# Editing a nanobody against the RNA-binding protein KhpA

The target was KhpA, an RNA-binding protein from an Actinomycetota bacterium. Its site combined an arginine-rich helical face, glycine-rich loops with exposed backbone, and strands bearing both acidic and basic side chains.

Target sequence: MSDEHATEMVARFARAMVEHPEEVSAVLGEDRGEPCVDLFVAEADRGQVIGRGGRGAHALRILLRAATGPRSAGGLGLRIVD

Starting nanobody: QVQLVESGGGSVQAGGSLRLSCAASGTTDSIYAAGWFRQAPGKEREGVAALRSSDGSTYYADSVKGRFTVSLDNAKNTVYLQMNSLKPEDTALYYCAAAFFDEAYWYRSSSYDYWGQGTQVTVSA

Predicted complex (target, then binder):
């Protein structure tokens, strides 16, 4: 799966998890030259996506890395933006 | 809710030492991965040091190797950064980040959802 398709996949998952799906968007960016998805959600929904102890965000990162394949830097990253 | 609180920043002359602390509160979960990141004005945030509790792995940026040591006190749920032989180029806002699960990519800032607000370190020539 391409990075662009995986970015949209994350946005779709986030929309299913939140109270304000219309405020969800995702863009492919970078973190120090490494590709990274920036996921935007309503502030009130951030905790729902991150989950208890960060377990929700962790699961999304595992999904992204599985969908886009292995990389030398540990796969496609994910930031849940404030 | 989970909070990370940094302390130990300040001003010091070149060659001096500082010890930064980052305490996790608002959770009963242990820290399993943590990192220190820094940002100087006009620059991108960069990784300084990180550790993975499960196997004791550490990461250090080349610019700090041999001078900085990251450590974890599990009983206090607190991460430390011992900074020795400080240089003016170490001047930055230092952030801690932590994960309460085992994170295979503990050295990447994108792996962390919990961040402190930062503590300033200023090193004079």
């Amino acid at each position: 799966m391409s990075d662009e398709h995986a970015t949209e996949m994350v946005a779709r998952f986030a929309r299913a998890m939140v109270e304000h799906p219309e405020e969800v968007s995702a863009v492919l960016g970078e973190d120090r030259g490494e590709p990274c998805v920036d996921l935007f959600v309503a502030e009130a929904d951030r905790g729902q996506v991150i989950g208890r102890g960060g377990r929700g965000a962790h699961a999304l990162r595992i999904l992204l890395r599985a969908a886009t394949g292995p990389r030398s830097a540990g796969g496609l990253g994910l930031r849940i933006v404030d | 809710q989970v909070q990370l609180v940094e302390s130990g920043g300040g001003s010091v002359q070149a060659g001096g030492s500082l010890r930064l602390s980052c305490a996790a509160s608002g959770t009963t979960d242990s820290i399993y991965a943590a990192g220190w990141f820094r940002q100087a004005p006009g620059k991108e945030r960069e990784g300084v040091a990180a550790l993975r509790s499960s196997d004791g792995s550490t990461y250090y940026a080349d610019s700090v190797k041999g001078r900085f040591t990251v450590s974890l006190d599990n009983a206090k749920n607190t991460v430390y950064l011992q900074m020795n032989s400080l240089k003016p180029e170490d001047t930055a806002l230092y952030y801690c980040a932590a994960a309460f699960f085992d994170e295979a990519y503990w050295y990447r800032s994108s792996s962390y959802d919990y961040w402190g607000q930062g503590t300033q370190v200023t090193v004079s020539a």

All structures and binding changes here were computed, not measured. Residues are numbered sequentially along each chain, without an antibody scheme.

The starting binder relied mostly on CDR3. Its E103 and D113 formed salt bridges with target R65 and R61, its F101 and Y114 lay against the surface around target G54, and its R108 rested on target E34.

## E103D+A104E

After the CDR3 edits E103D+A104E, the binder was predicted to bind tighter. D103, one methylene shorter than glutamate, kept the salt bridge to target R65, while position 104 had no steady contact before or after. Nearby, binder Y105 gained packing and a hydrogen bond with the backbone of target G75. The loop may have settled better, or extra negative charge may have suited the basic helix, but neither edit was tested alone. Both entered the baseline.

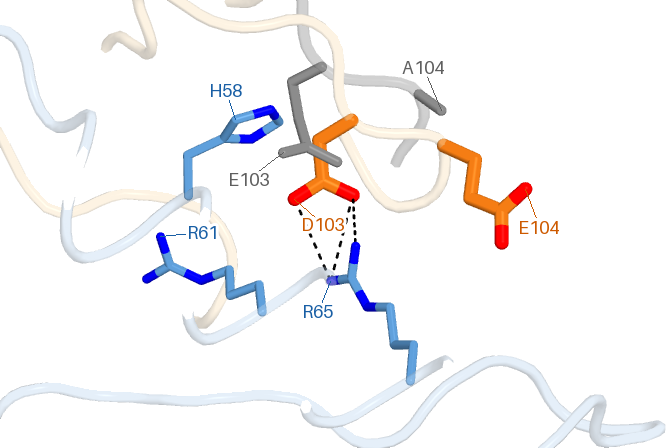
E103D+A104E beside target H58, R61 and R65, with old side chains in gray, new ones in orange and target residues in blue. Dashes in these pictures mark polar contacts in a single prediction; the description keeps to bonds found in a majority of the models.

## F101Y+S109A

Versus the baseline, F101Y+S109A in CDR3 was predicted to bind worse. F101 had covered target G53, G54, R55 and H58; tyrosine kept only G54 and H58, although it added a hydrogen bond to target R61. Alanine at 109, lacking a hydroxyl, lost the hydrogen bond to target D31. Either loss could have been responsible, and both edits were dropped.

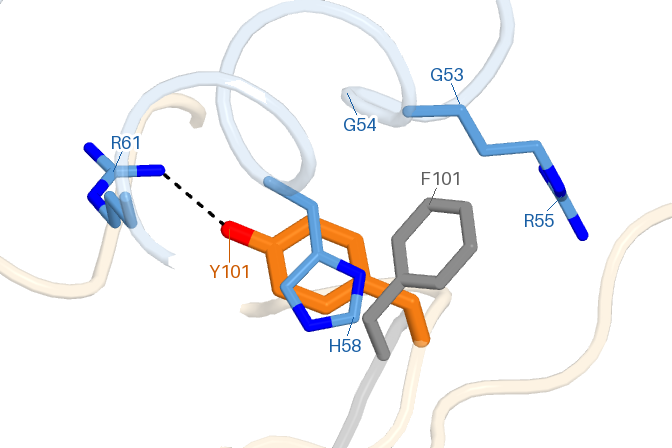
F101Y among target G53, G54, R55, H58 and R61.

## F101N+D103Y

For F101N+D103Y, the computed binding outlook was strongly negative. The binder could not be placed reliably, so its new contacts were unknown. The pair removed both the ring lying across target G53 to H58 and the carboxylate paired with target R65, plausibly costing CDR3 two supports at once. The baseline stood.

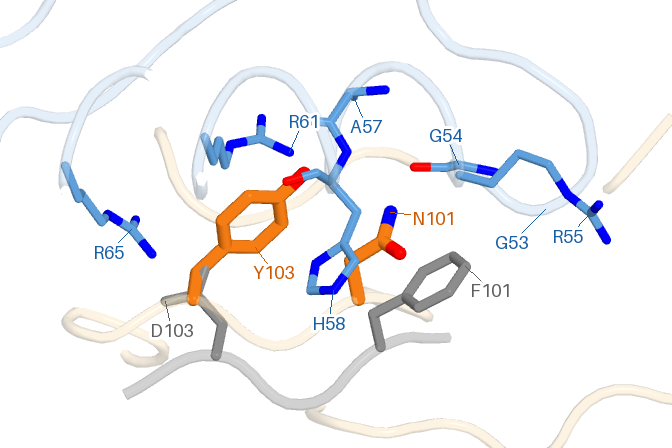
F101N+D103Y laid onto the earlier design's pose, near target G54, R55, H58, R61 and R65.

## S109K+Y114H

The prediction for S109K+Y114H, both in CDR3, was a loss of binding. Position 109 exchanged its hydrogen bond to target D31 for a positive charge near target R79. Y114 had packed against target I50, G53 and G54 and hydrogen-bonded to the G54 backbone, whereas the smaller histidine only grazed them. Binder S110 picked up a bond to target D31, but framework R45 lost its backbone bond to target R32. Repulsion and thinner packing were both plausible causes, and neither edit was kept.

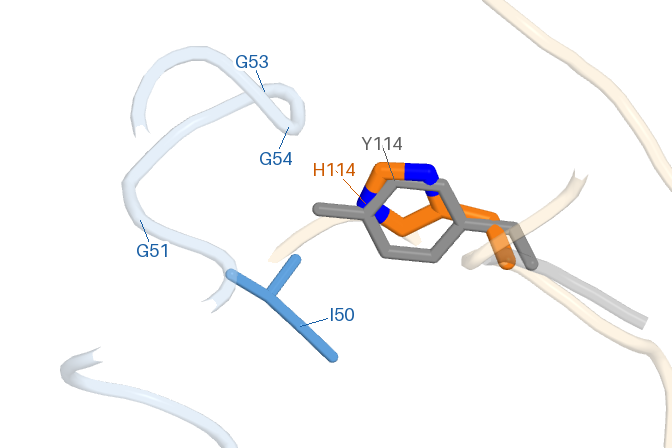
Y114H beside target I50, G51, G53 and G54.

## R108Y+D113F

After R108Y+D113F in CDR3, the binder was expected to bind far more loosely, and the pair was discarded. No dependable pose emerged. In the baseline, R108 had touched target E34 and bonded to the backbone of target G75, while D113 had packed against target I50 and paired with target R61. Both charges were now gone, but their effects could not be separated here.

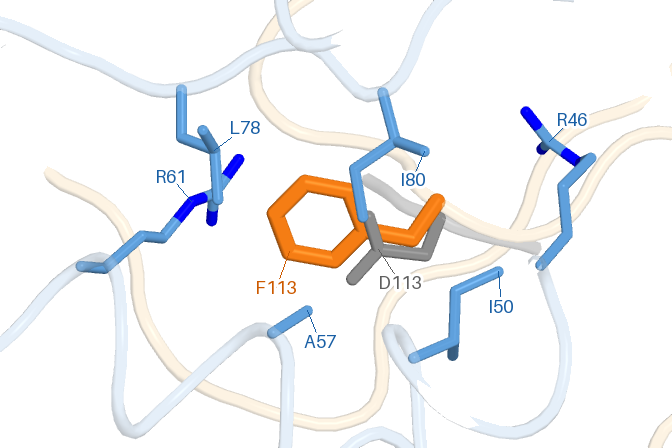
D113F surrounded by target R46, I50, A57, R61, L78 and I80.

## S111Y+D113F

Compared with the baseline, S111Y+D113F was modelled as binding far worse and was set aside. Again the complex had no trustworthy arrangement. Binder S111 had only brushed target R61 and R65, so a tyrosine may have lacked room there. The loss of D113's salt bridge, shared with the previous candidate, was the other suspect.

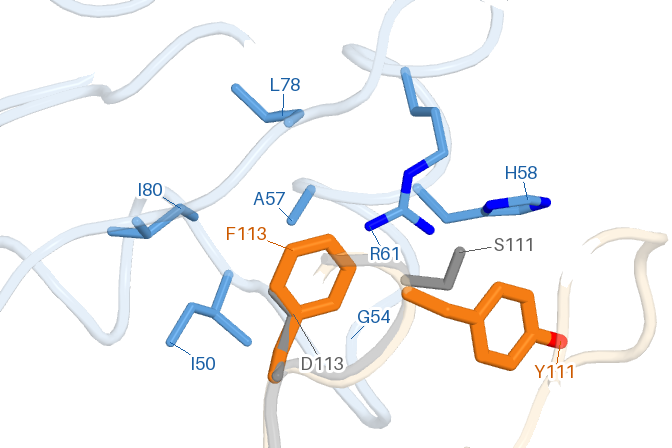
S111Y+D113F near target I50, A57, H58 and R61.

## T28E

The predicted binding outlook for T28E was neutral. This CDR1 position made no lasting contact as threonine or glutamate, suggesting that an added acid offered little without a partner. The baseline kept threonine.

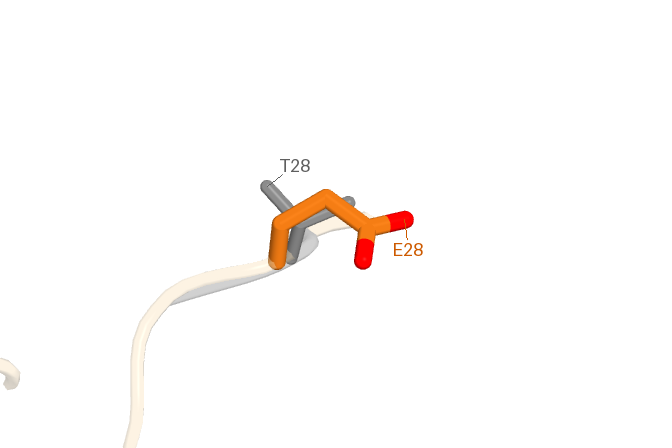
T28E, with no target residue close enough to draw.

## D113N

For D113N, the computed call was a large loss of binding. Asparagine is nearly the size of aspartate and can still hydrogen-bond, but it cannot form a salt bridge with target R61. That small change alone left the binder without a reliable pose, which pointed to the charge at 113 as an anchor of the interface. Aspartate stayed.

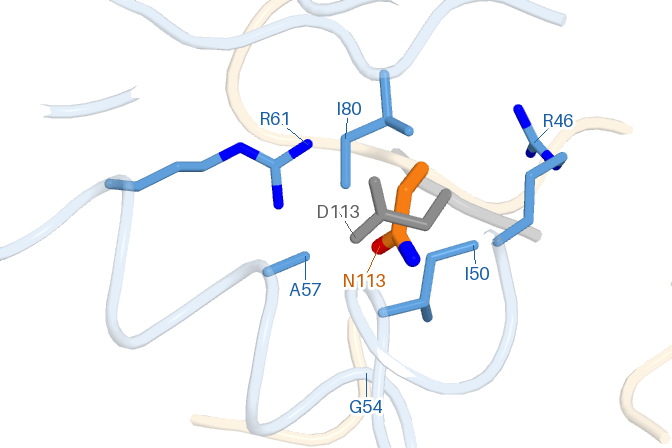
D113N near target R46, I50, A57 and R61.

## R108W

After R108W, predicted binding was much looser. Tryptophan spread over target D31, R32 and E34 but gave up arginine's hydrogen bond to the target G75 backbone, and the pose shifted. Binder D103 switched from target R65 to R71, binder E104 took over R65, and binder D29 paired with target R55. Meanwhile, binder Y105 came off target R65 and framework R45 lost its bond to target R32. The new salt bridges apparently did not repay the disruption, and the edit was rejected.

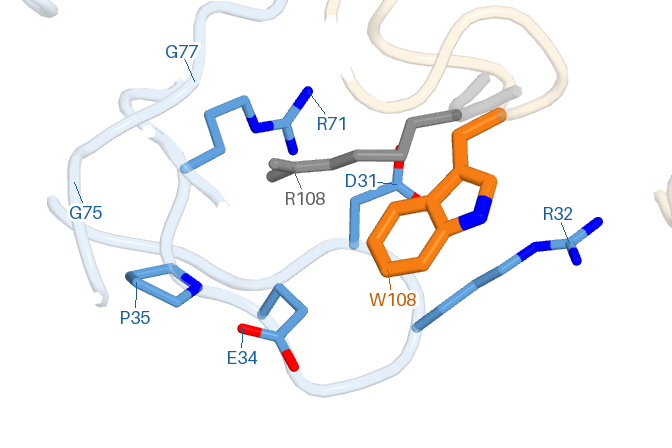
R108W with target D31, R32, E34, R71 and G75.

## S111R

Against the baseline, S111R was predicted to bind far worse. A small serine at the edge of target R61 and R65 became a long cation close to R65. It reached the backbone of target A73, and binder S109 and S110 gained bonds to target D31. However, binder Y105, now touching target A73, lost its packing on target R65 and its bond to target G75, and the framework bond to target R32 disappeared. Repulsion and crowding probably unsettled the loop, so serine remained.

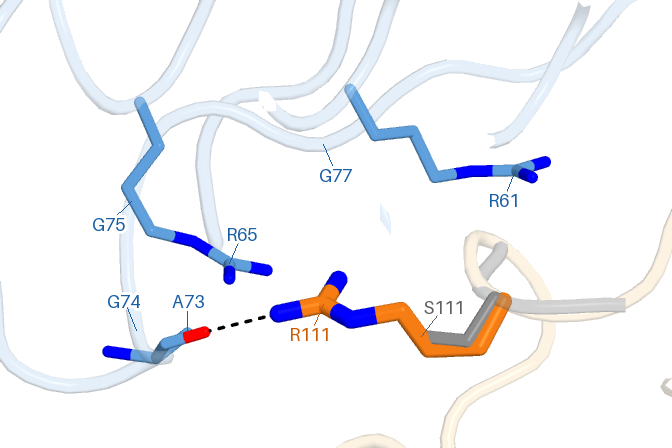
S111R beside target R61, R65, A73 and G75.

## D103W

The modelled binding outlook for D103W was negative. Tryptophan lay against target R61, I62 and R65, while the salt bridge to R65 passed to binder E104. That substitute may have cushioned the change, but a short acid at 103 still seemed to suit this helix better than a broad ring. D103 was retained.

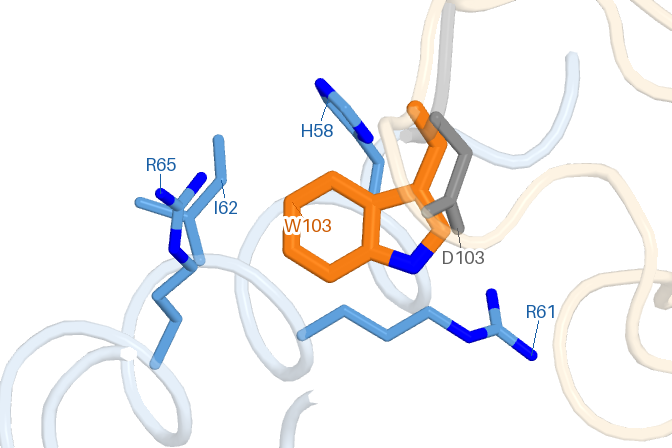
D103W against target H58, R61, I62 and R65.

## Y32K

The computed call for Y32K, in the binder's CDR1, was a gain in binding. Neither tyrosine nor lysine held a steady contact with the target, so the contacts did not explain the result. K32 joined the baseline.

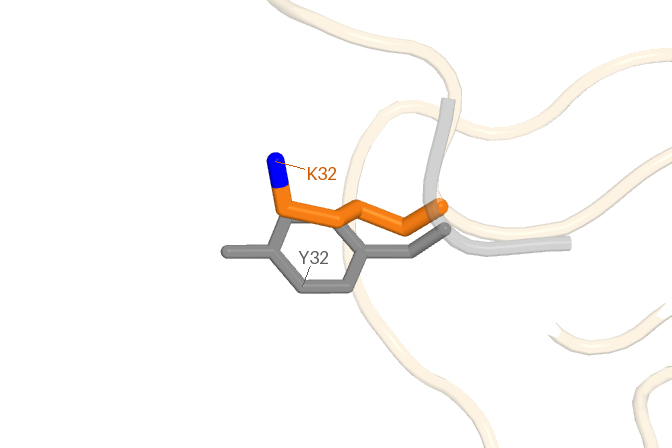
Y32K in the binder, with no target residue near enough to show.

## R108F

After R108F, the binder was expected to bind much more weakly. In this baseline, R108 formed a salt bridge with target E34 and hydrogen bonds to the backbone of target A73 and G75. Phenylalanine packed against target D31, R32, E34 and A73 but could replace none of those polar links. Framework E44 and R45 also let go of target R32, and binder Y105 lost its bond to target G75. As with tryptophan, added packing seemed a poor trade, and the baseline was unchanged.

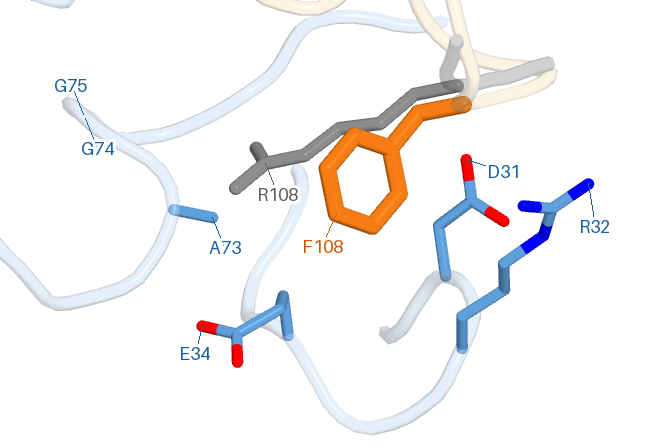
R108F near target D31, R32, E34, A73 and G75.

## Y105R+R108F

Versus the baseline, Y105R+R108F was predicted to bind better. Y105 had packed against target R65, G74 and G75 and bonded only to the G75 backbone. R105 bonded to the backbone of both target A73 and G75 and lay along target R65, A73, G74 and G77, despite the like charge of R65. F108 packed as in the previous candidate, and binder S109 and S110 gained bonds to target D31. The framework links to target R32 were lost, as was a backbone bond from binder D113 to target R46.

Y105R was the only difference from the previous candidate, so it accounted for the reversal. Most likely it restored the hold on the glycine-rich loop that R108 had supplied, although it was never tried without F108. Both edits were carried forward.

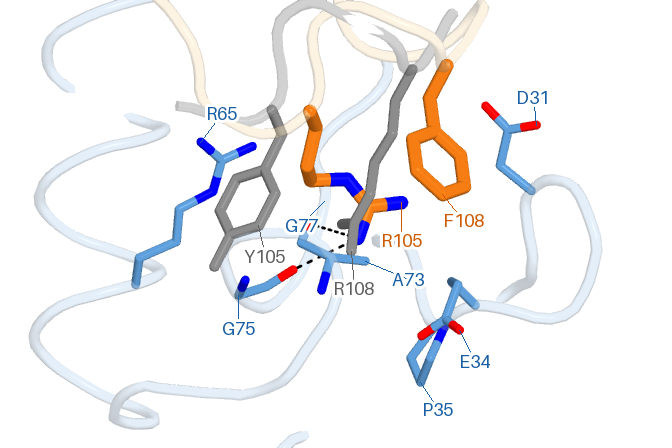
Y105R+R108F with target D31, E34, R65, A73, G75 and G77.

## A33S+W106Y

For A33S+W106Y, the predicted outlook was essentially unchanged binding. Neither position 33 in CDR1 nor position 106 in CDR3 engaged the target steadily, before or after these fairly conservative edits. They were not adopted.

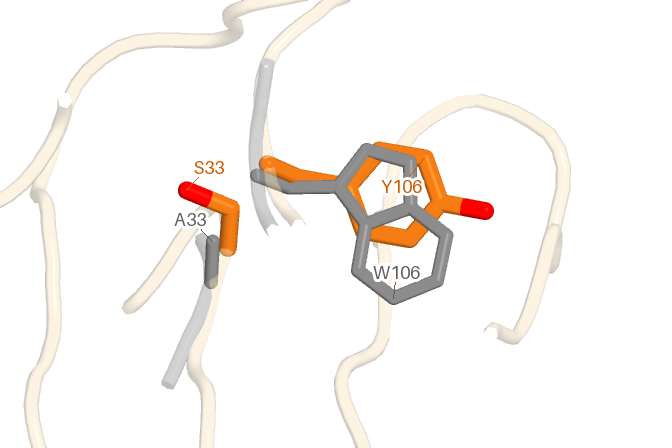
A33S+W106Y, with no target residue within drawing distance.

## Y107D+S111A

The prediction for the CDR3 pair Y107D+S111A was a large loss of binding, and no convincing pose was found. Y107 had only skimmed target R32 and A73, and S111 target R61, so direct contacts explained little. One or both residues may have supported the shape of the loop. Neither edit was kept.

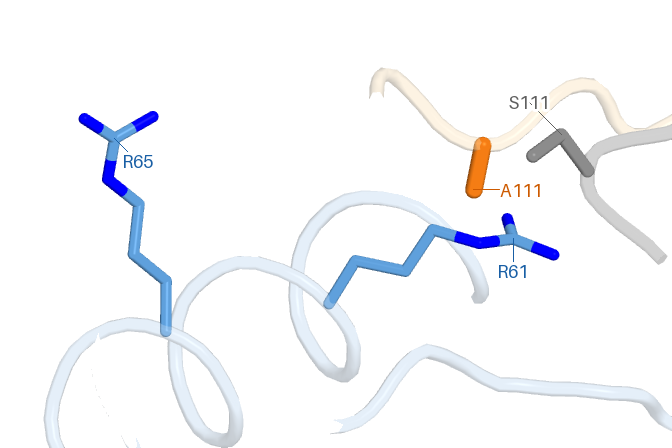
S111A near target R61 and R65.

## The final design: Y32K+E103D+A104E+Y105R+R108F

The best design was predicted to bind far better than the starting nanobody, with a confidently modelled interface.

Final sequence: QVQLVESGGGSVQAGGSLRLSCAASGTTDSIKAAGWFRQAPGKEREGVAALRSSDGSTYYADSVKGRFTVSLDNAKNTVYLQMNSLKPEDTALYYCAAAFFDDERWYFSSSYDYWGQGTQVTVSA

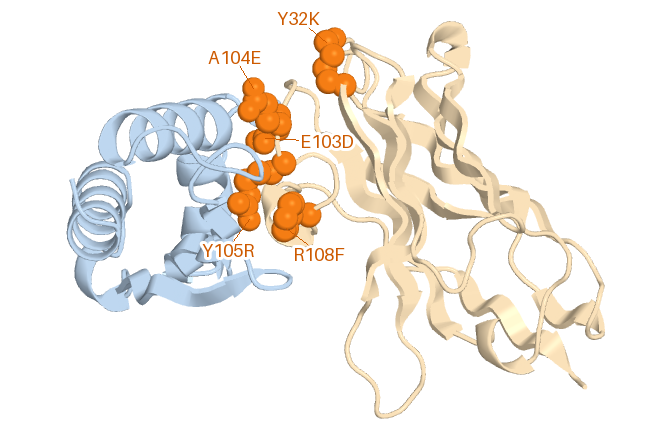
The whole final complex, with the target in pale blue, the binder in pale orange and side chains that differ from the start as orange spheres.

## What KhpA wants from a binder

The predictions favored a CDR3 that met the target's helical arginines with short acids: D113 for target R61, where even asparagine failed, and D103 for target R65. They favored aromatic F101 and Y114 over the surface around target G53 and G54, and small hydrogen-bonding S109 and S110 beside target D31. That evidence was softer, since 101, 109 and 114 were changed only in paired edits and 110 not at all.

They also favored an arginine able to reach the backbone of target A73 and G75, from either binder position 108 or 105. The best arrangement used R105, with F108 covering target D31, R32 and E34. Binder K32 helped for no evident structural reason.

The predictions argued against removing either anchoring acid, putting a ring at 108 without arginine at 105, or changing 107 and 111 together to aspartate and alanine. Positive charge at 111, and possibly at 109, was also disfavored. Among the new cations placed beside a target arginine, only R105, with its broad packing and backbone bonds, came with a predicted gain.